The problem at this site on thioredoxin, a small redox protein, is to cover exposed greasy side chains while satisfying the polar groups among them. Tryptophan, valine and methionine lie beside open stretches of backbone and a charged arginine, and any polar group that a binder shields from water needs a new partner.

Target sequence: MANDINASDWEQKVMNSDKPVVVDFWHEQCVWCQRLNPVYEELSNEYDEASFLKLNGRAGPENMELSQKLGIMGTPTMKIFCQGREVGEIVGFRDKNNLKSEIDNLLGESEECLTQSSKV

Starting nanobody: QVQLQESGGGLVQPGGSLRLSCAASGSISSGYTMGWYRQAPGKQREPVAISYSGGYPNYAEPVKGRFTISRDNAQNKVYLQMNSLKPEDTAVYYCWLDSWSLEPPSWGQGTQVTVSS

Predicted complex (target, then binder):
């Protein structure tokens, strides 16, 4: 299940997470975000070892400022964090199989992710 | 405030080609996405193609393989090369720009594309 967060949640839910974190940066006027939503929600239910979060960049100036500092330039953008460090990003819409493959590759390539919560 | 100006629409026969162009001007903040939507008579405006500042573009299924979006970041322009045009592609095509900011997306005035014998 993908959970919405705001900038005030960032430290606790992303930087201090005990699991790898995927964050979907989106907004209501982004049609490709709307197409991604069911894919993202479905994948969020298939990962026990990672947290899937969503941050609406237009839900206030603090969310926008944070996303700009993170280098978000358009939506949808998904960023992956492990042990408080960004390990990769996926820019644009993906279907489920491609999104899963890209997420799995990023999680498997990073030492931060492998030591954080990987069971394998 | 961002202003968008489309050009390149017109009348073309089925199987033909057109190239749309869109120039952005005004107060453009850092980080933006440009693309194209279209609206046929009596239908809702629908996405056609989107060009991110980086990464691969996205295309609507009906146009994949036929349309190509490209971008000139230095001039803040986006192009849509439309090949193998079909009557179903007949619509007003709108340029669109979405800055990563609190401002809503900007829209062009639209350019008519008509695919007819």
């Amino acid at each position: 299940m993908a959970n919405d967060i705001n900038a005030s949640d960032w430290e606790q839910k992303v930087m201090n997470s005990d699991k790898p974190v995927v964050v979907d940066f989106w907004h209501e006027q982004c049609v490709w975000c709307q197409r991604l939503n069911p894919v993202y929600e479905e994948l969020s239910n298939e990962y026990d070892e990672a947290s899937f979060l969503k941050l609406n960049g237009r839900a206030g100036p603090e969310n926008m400022e944070l996303s700009q500092k993170l280098g978000i330039m358009g939506t949808p953008t998904m960023k992956i964090f492990c042990q408080g460090r960004e390990v990769g990003e996926i820019v644009g819409f993906r279907d489920k199989n491609n999104l899963k493959s890209e997420i799995d590759n990023l999680l498997g390539e990073s030492e931060e992710c492998l030591t954080q919560s990987s069971k394998v | 405030q961002v202003q968008l100006q489309e050009s390149g629409g017109g009348l073309v026969q089925p199987g033909g080609s057109l190239r749309l162009s869109c120039a952005a001007s005004g107060s453009i903040s850092s980080g933006y996405t440009m693309g194209w939507y279209r609206q046929a008579p009596g239908k809702q405006r629908e996405p056609v193609a989107i060009s991110y500042s980086g990464g691969y573009p996205n295309y609507a299924e009906p146009v994949k393989g036929r349309f190509t979006i490209s971008r000139d970041n230095a001039q803040n322009k986006v192009y849509l090369q439309m090949n193998s045009l079909k009557p179903e592609d007949t619509a007003v095509y709108y340029c669109w720009l979405d800055s990563w900011s609190l401002e809503p997306p900007s829209w062009g005035q639209g350019t008519q594309v008509t695919v007819s014998s």

Numbering runs sequentially along each chain, without an antibody scheme. All structures and outcomes here are computed, and none comes from an assay.

In the starting model, the nanobody's framework and CDR2 cover target Val31, Trp32 and the Val91 to Phe93 stretch. CDR3 lies along target Arg58 and reaches toward Ile72, Met73 and Thr75. Each mutant is compared with the parent, meaning the best design so far.

## Mutant 1: G54N/N58H/L102Q

G54N/N58H/L102Q scores below the parent. Binder Asn58 normally packs against target Trp32 and Phe93 and hydrogen-bonds to the Phe93 backbone. Binder Leu102 rests on target Arg58 and Met64, while binder Gly54 has no lasting contact. The mutant has no reliable pose, so the loss cannot be assigned to one replacement.

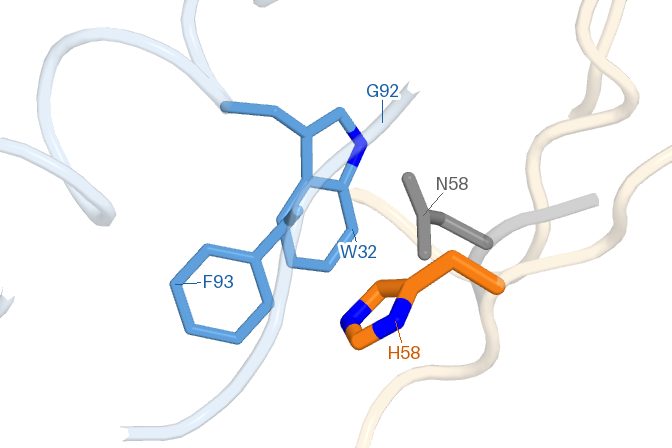
N58H beside target Trp32, Gly92 and Phe93, with the old side chain gray, the new one orange and target residues blue. The close-ups each come from a single predicted structure, whose polar contacts are dashed; the text goes by what most predictions agree on, which may be fewer bonds.

## Mutant 2: S53F/N58I/Y59F

S53F/N58I/Y59F is predicted to bind more weakly. In the parent, binder Ser53 only grazes target Met73, and binder Tyr59 only grazes target Trp32. Isoleucine at 58 lacks the amide needed to bond to the target's Phe93 backbone. That is a plausible cost, but the replacements come together and the new geometry is uncertain.

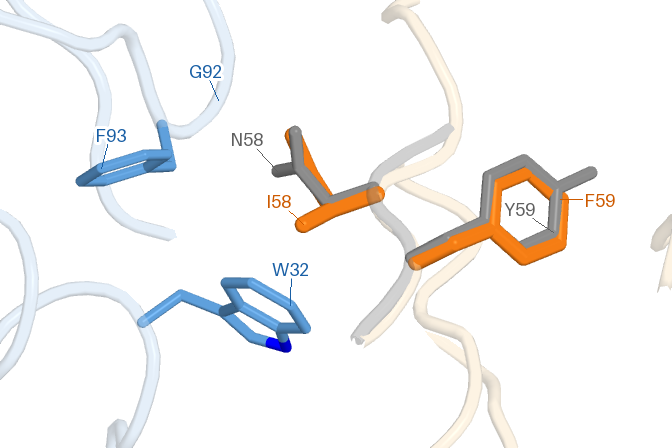
N58I and Y59F laid onto the parent's pose, near target Trp32, Gly92 and Phe93.

## Mutant 3: Y32N/I50V/N58D

Y32N/I50V/N58D probably underperforms in silico. Binder Tyr32 has only a marginal contact with target Met73, but binder Ile50 and Asn58 both lean on target Trp32. Shortening one and charging the other could disturb that patch, though no dependable pose confirms it.

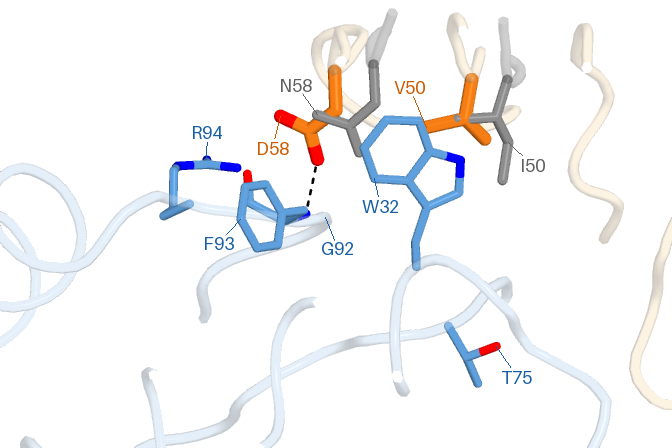
N58D and I50V with target Trp32, Thr75 and Gly92 to Arg94.

## Mutant 4: T33D/N58Y/L102M

Predicted affinity falls with T33D/N58Y/L102M. Binder Thr33, which brushes target Met73 and Gly74, becomes charged, and Leu102 becomes more flexible. A large ring replaces the compact binder amide beside target Trp32 and Phe93. Crowding there is conceivable, but the model cannot place this mutant with confidence.

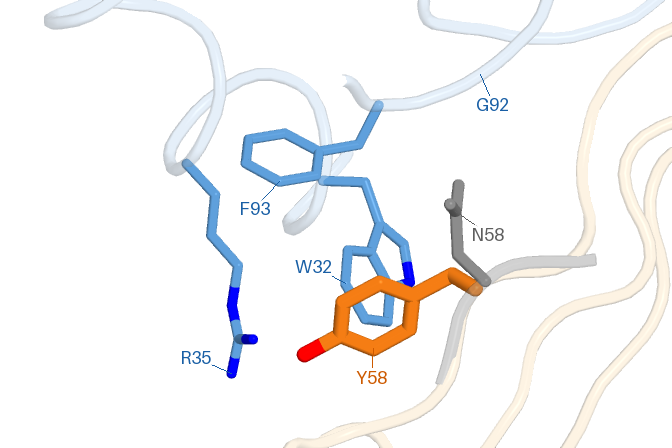
N58Y laid onto the parent's pose, among target Trp32, Arg35, Gly92 and Phe93.

## Mutant 5: Y32H/S53E/L102V

Y32H/S53E/L102V scores level with the parent, which is kept. Binder His32 skims target Met73 as the tyrosine did, and binder Glu53 now packs against that methionine. Binder Val102 keeps target Met64 but gives up packing on Arg58, while binder Tyr52 gains a hydrogen bond to the target's Thr75 backbone. Either these positions are forgiving or the gains and losses cancel.

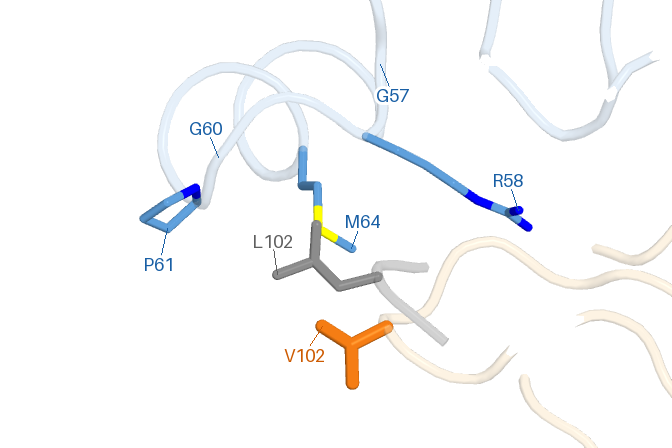
L102V near target Gly57, Arg58, Pro61 and Met64.

## Mutant 6: W100Y

W100Y is inferior by the score. Binder Trp100 fills a pocket lined by target His27, Gly57, Met64, Ser67, Ile72, Met73 and Thr75, and its backbone hydrogen-bonds to target Gln68. With tyrosine, no convincing pose emerges. An aromatic ring alone seems insufficient, perhaps because the hydroxyl would be buried without a partner.

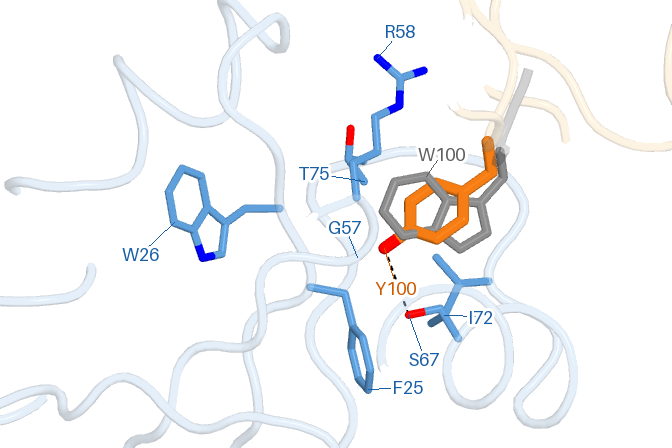
W100Y with target Trp26, Gly57, Arg58, Ser67, Ile72 and Thr75.

## Mutant 7: N58D

N58D alone lowers predicted affinity. Aspartate is nearly the shape of asparagine, but it is charged and its side chain cannot donate a hydrogen bond. The pose is unresolved, so the reason is an inference: the target's Phe93 backbone and the Trp32 ring probably suit a neutral amide better. This replacement could also account for the apparent loss in mutant 3.

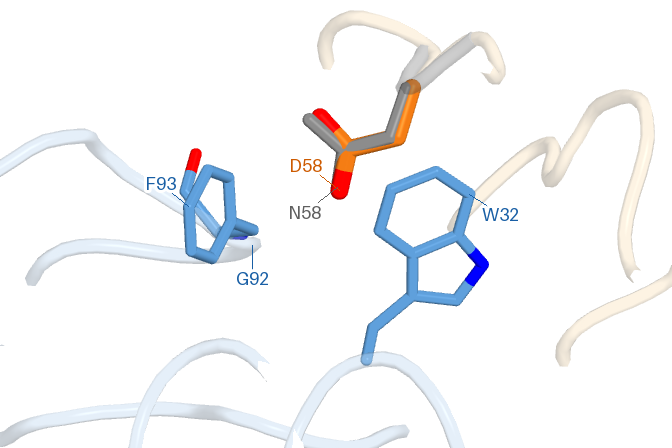
N58D laid onto the parent's pose, beside target Trp32, Gly92 and Phe93.

## Mutant 8: I50K

I50K underperforms the parent in silico. Binder Ile50 offers a branched hydrocarbon surface to target Trp32, and the lysine version has no well-defined pose. Lysine can pair favorably with an indole ring, but here the cost of stripping water from its charge probably outweighs that.

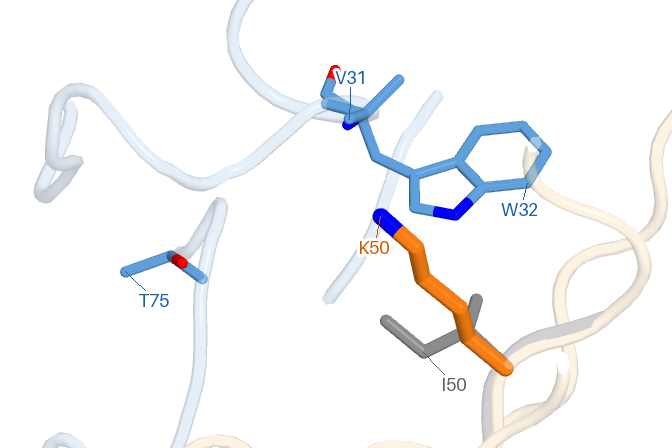
I50K laid onto the parent's pose, near target Val31, Trp32 and Thr75.

## Mutant 9: D98P/S101W/L102F

D98P/S101W/L102F scores below the parent. Binder Asp98 forms a salt bridge with target Arg58 and a hydrogen bond with His27, and proline can supply neither. Binder Ser101, whose backbone bonds to that arginine, and Leu102, which packs on it, both become bulky aromatics. Lost charge pairing or a distorted loop could be responsible, and the uncertain pose cannot separate them.

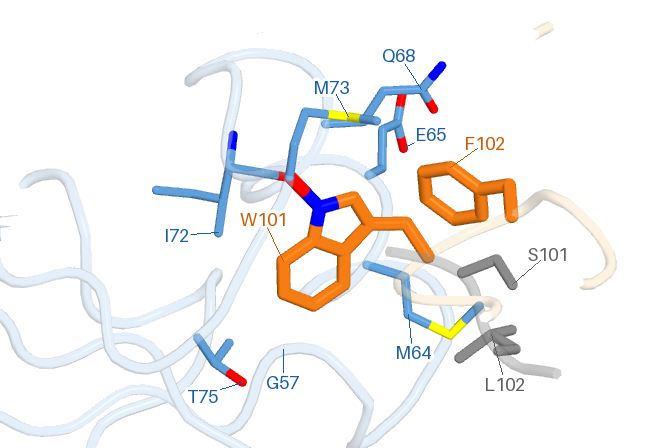
S101W and L102F near target Met64, Gln68, Ile72 and Met73.

## Mutant 10: W100L/E103P/P104E

W100L/E103P/P104E is predicted to bind more tightly and becomes the parent. Binder Leu100 covers less than the tryptophan did, packing on target Gly57, Ile72, Met73 and Thr75. Its backbone now hydrogen-bonds to the target's Met73 backbone instead of to Gln68.

Binder Pro103 loses the glutamate's backbone bond to target Arg58, but binder Leu102 picks one up while leaving target Met64. Binder position 104 remains at the fringe of target Gln29 and Arg58. The loop appears to reseat around a smaller nonpolar anchor, although no single replacement can take the credit.

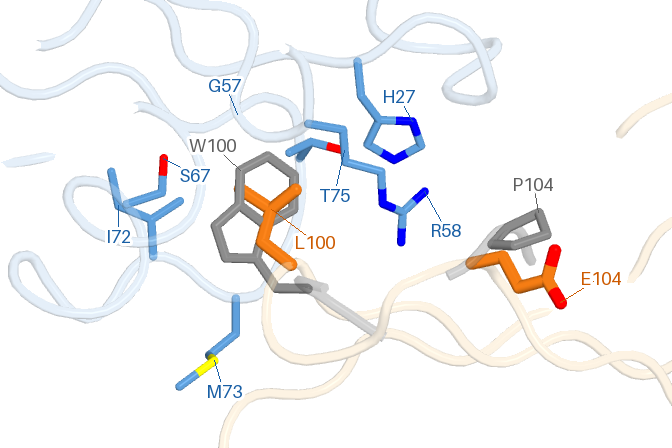
W100L and P104E with target His27, Gly57, Arg58, Ile72, Met73 and Thr75.

## Mutant 11: S29M/I50G/N58T

S29M/I50G/N58T is inferior to the new parent by the score. Binder Ser29 is peripheral, just reaching target Met73. The other replacements remove the Ile50 side chain and shorten Asn58, both neighbors of target Trp32. Poorer coverage of that ring is a reasonable guess, with no trustworthy pose to check it against.

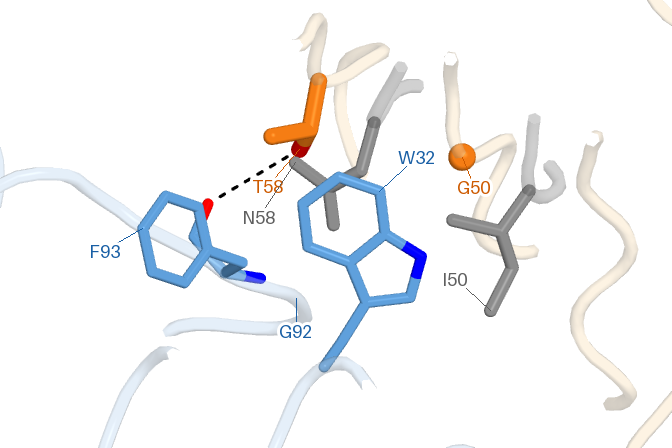
N58T and I50G beside target Trp32, Gly92 and Phe93.

## Mutant 12: L100D

With L100D, predicted affinity falls sharply. Leucine buries hydrocarbon against target Ile72, Met73 and their neighbors, whereas the aspartate mutant finds no settled pose. The two side chains branch alike, so the likely problem is a carboxylate in a largely nonpolar pocket. The nearby target Arg58 evidently does not compensate.

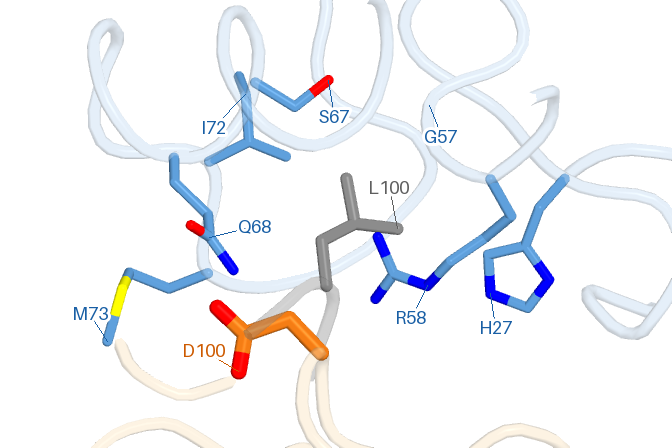
L100D among target His27, Gly57, Arg58, Ile72 and Met73.

## Mutant 13: G54N

G54N scores far above the parent and is carried forward. Where glycine made no persistent contact, binder Asn54 lightly touches target Val91, and binder Tyr52 gains packing on target Thr75. These small changes do not explain so large a gain; the asparagine may help organize CDR2.

The same replacement was in mutant 1, on the earlier parent and with other changes. A losing combination can therefore contain a replacement that is useful in another setting.

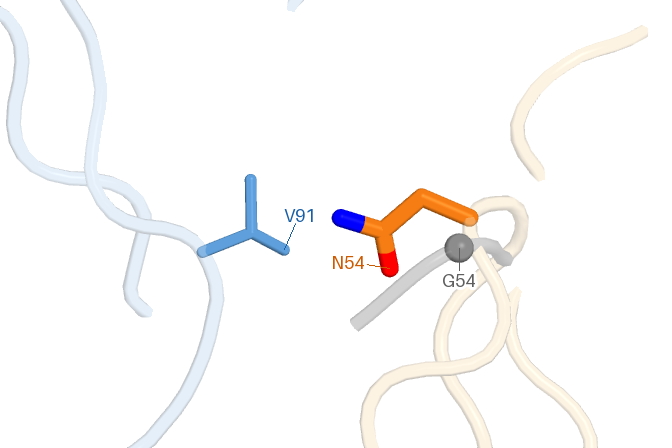
G54N next to target Val91.

## Mutant 14: I50G

I50G is predicted to bind more weakly. The isoleucine packs against target Trp32, while glycine hardly reaches it. Taken with I50K, this suggests that the position needs nonpolar bulk against the indole, though glycine may also loosen the binder's own strand.

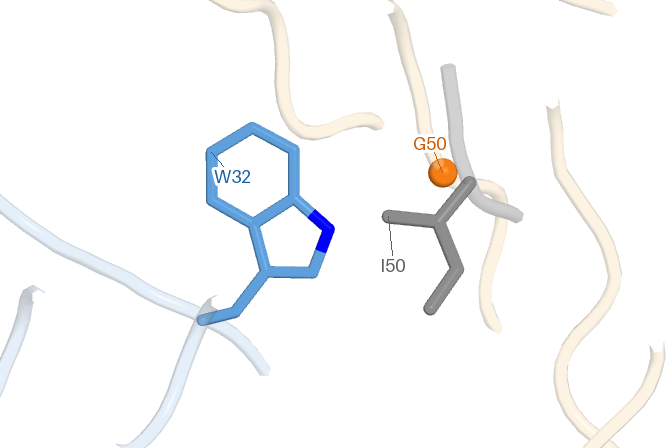
I50G beside target Trp32.

## Mutant 15: Y52A/D98E/L100Y

Y52A/D98E/L100Y underperforms by a wide margin in silico. Binder Tyr52 packs on target Thr75, Val91 and Gly92 and hydrogen-bonds to the Thr75 backbone, a role alanine is too small to fill. Glutamate at binder 98 keeps the charge facing target Arg58 but lengthens its reach. Tyrosine at 100 has already fared poorly in mutant 6. With the pose undetermined, any of these could contribute.

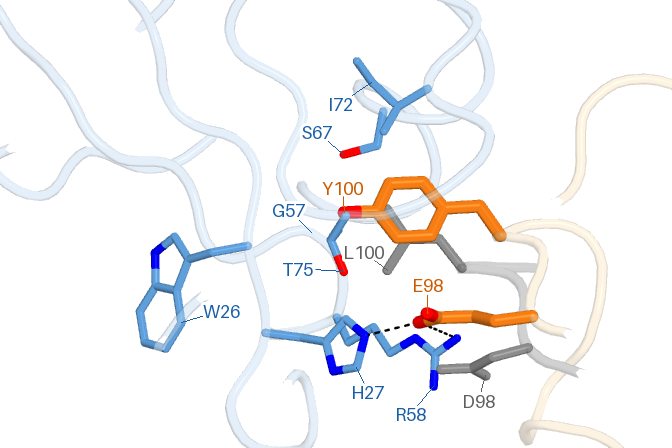
L100Y and D98E with target His27, Gly57, Arg58, Ile72 and Thr75.

## Mutant 16: S30H/Y52V/S99A

S30H/Y52V/S99A scores far below the parent, and its placement is unclear. Binder Ser30 only edges target Met73. Binder Ser99 bonds to target Arg58 through its backbone, which alanine could in principle still do. Losing the ring and hydroxyl of binder Tyr52 is thus the leading suspect, as mutant 15 also suggests, but that change is never tested alone.

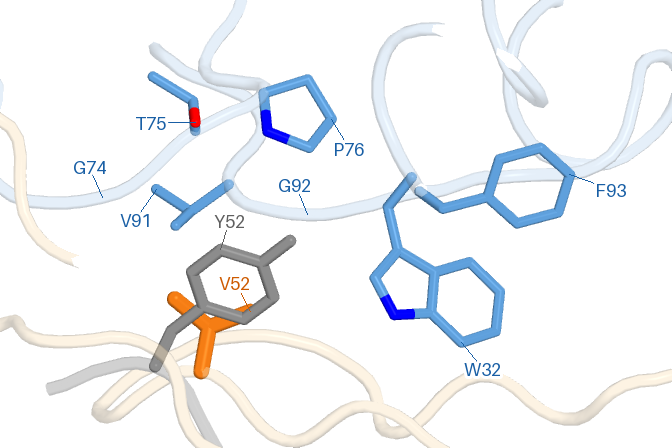
Y52V among target Trp32, Gly74 to Pro76 and Val91 to Phe93.

## Mutant 17: L100M

L100M leaves predicted affinity essentially unchanged, so leucine stays. In the current parent, binder Leu100 packs on target His27, Gly57, Ile72, Met73 and Thr75, and methionine reaches the same residues. The backbone bond to target Met73 disappears, as does binder Ser101's packing on it. Nonpolar filling of the pocket seems to matter more than these details.

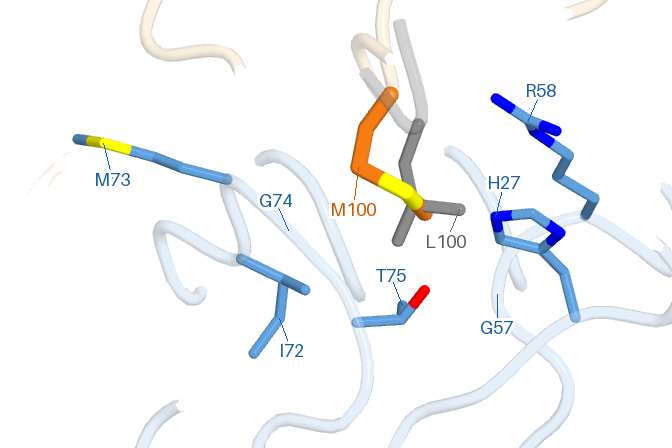
L100M with target His27, Gly57, Arg58 and Ile72 to Thr75.

## What this target wants

The best design is mutant 13, which carries G54N/W100L/E103P/P104E and scores far above the start. Its modelled interface is moderately confident.

Final sequence: QVQLQESGGGLVQPGGSLRLSCAASGSISSGYTMGWYRQAPGKQREPVAISYSNGYPNYAEPVKGRFTISRDNAQNKVYLQMNSLKPEDTAVYYCWLDSLSLPEPSWGQGTQVTVSS

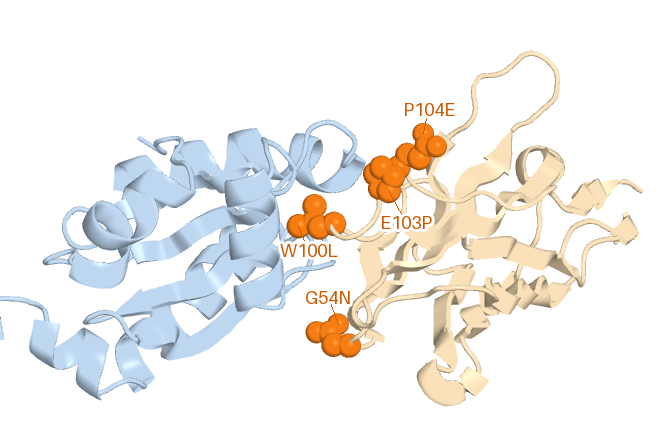
The final complex, with the target pale blue, the binder pale orange and side chains that differ from the start as orange spheres.

In CDR3, the predictions favor leucine or methionine at binder 100, filling the pocket beside target Ile72 and Met73. Target Arg58 is held by binder Asp98 and the backbones of Ser99 and Leu102. Pro103 and Glu104 are supported only together with Leu100.

In CDR2, they favor a nonpolar Ile50 against target Trp32, a neutral Asn58 at the target's Phe93 backbone, and asparagine over glycine at 54. Binder Tyr52, spanning target Thr75, Val91 and Gly92, also looks worth keeping. Binder Tyr56 packs on target Gly92 and Arg94 and hydrogen-bonds to Arg94 and the Phe93 backbone, while framework Pro47 covers target Val31, but neither is varied here.

The predictions argue against aspartate at binder 58 or 100, tyrosine at 100, lysine or glycine at 50 and, less directly, small side chains at 52.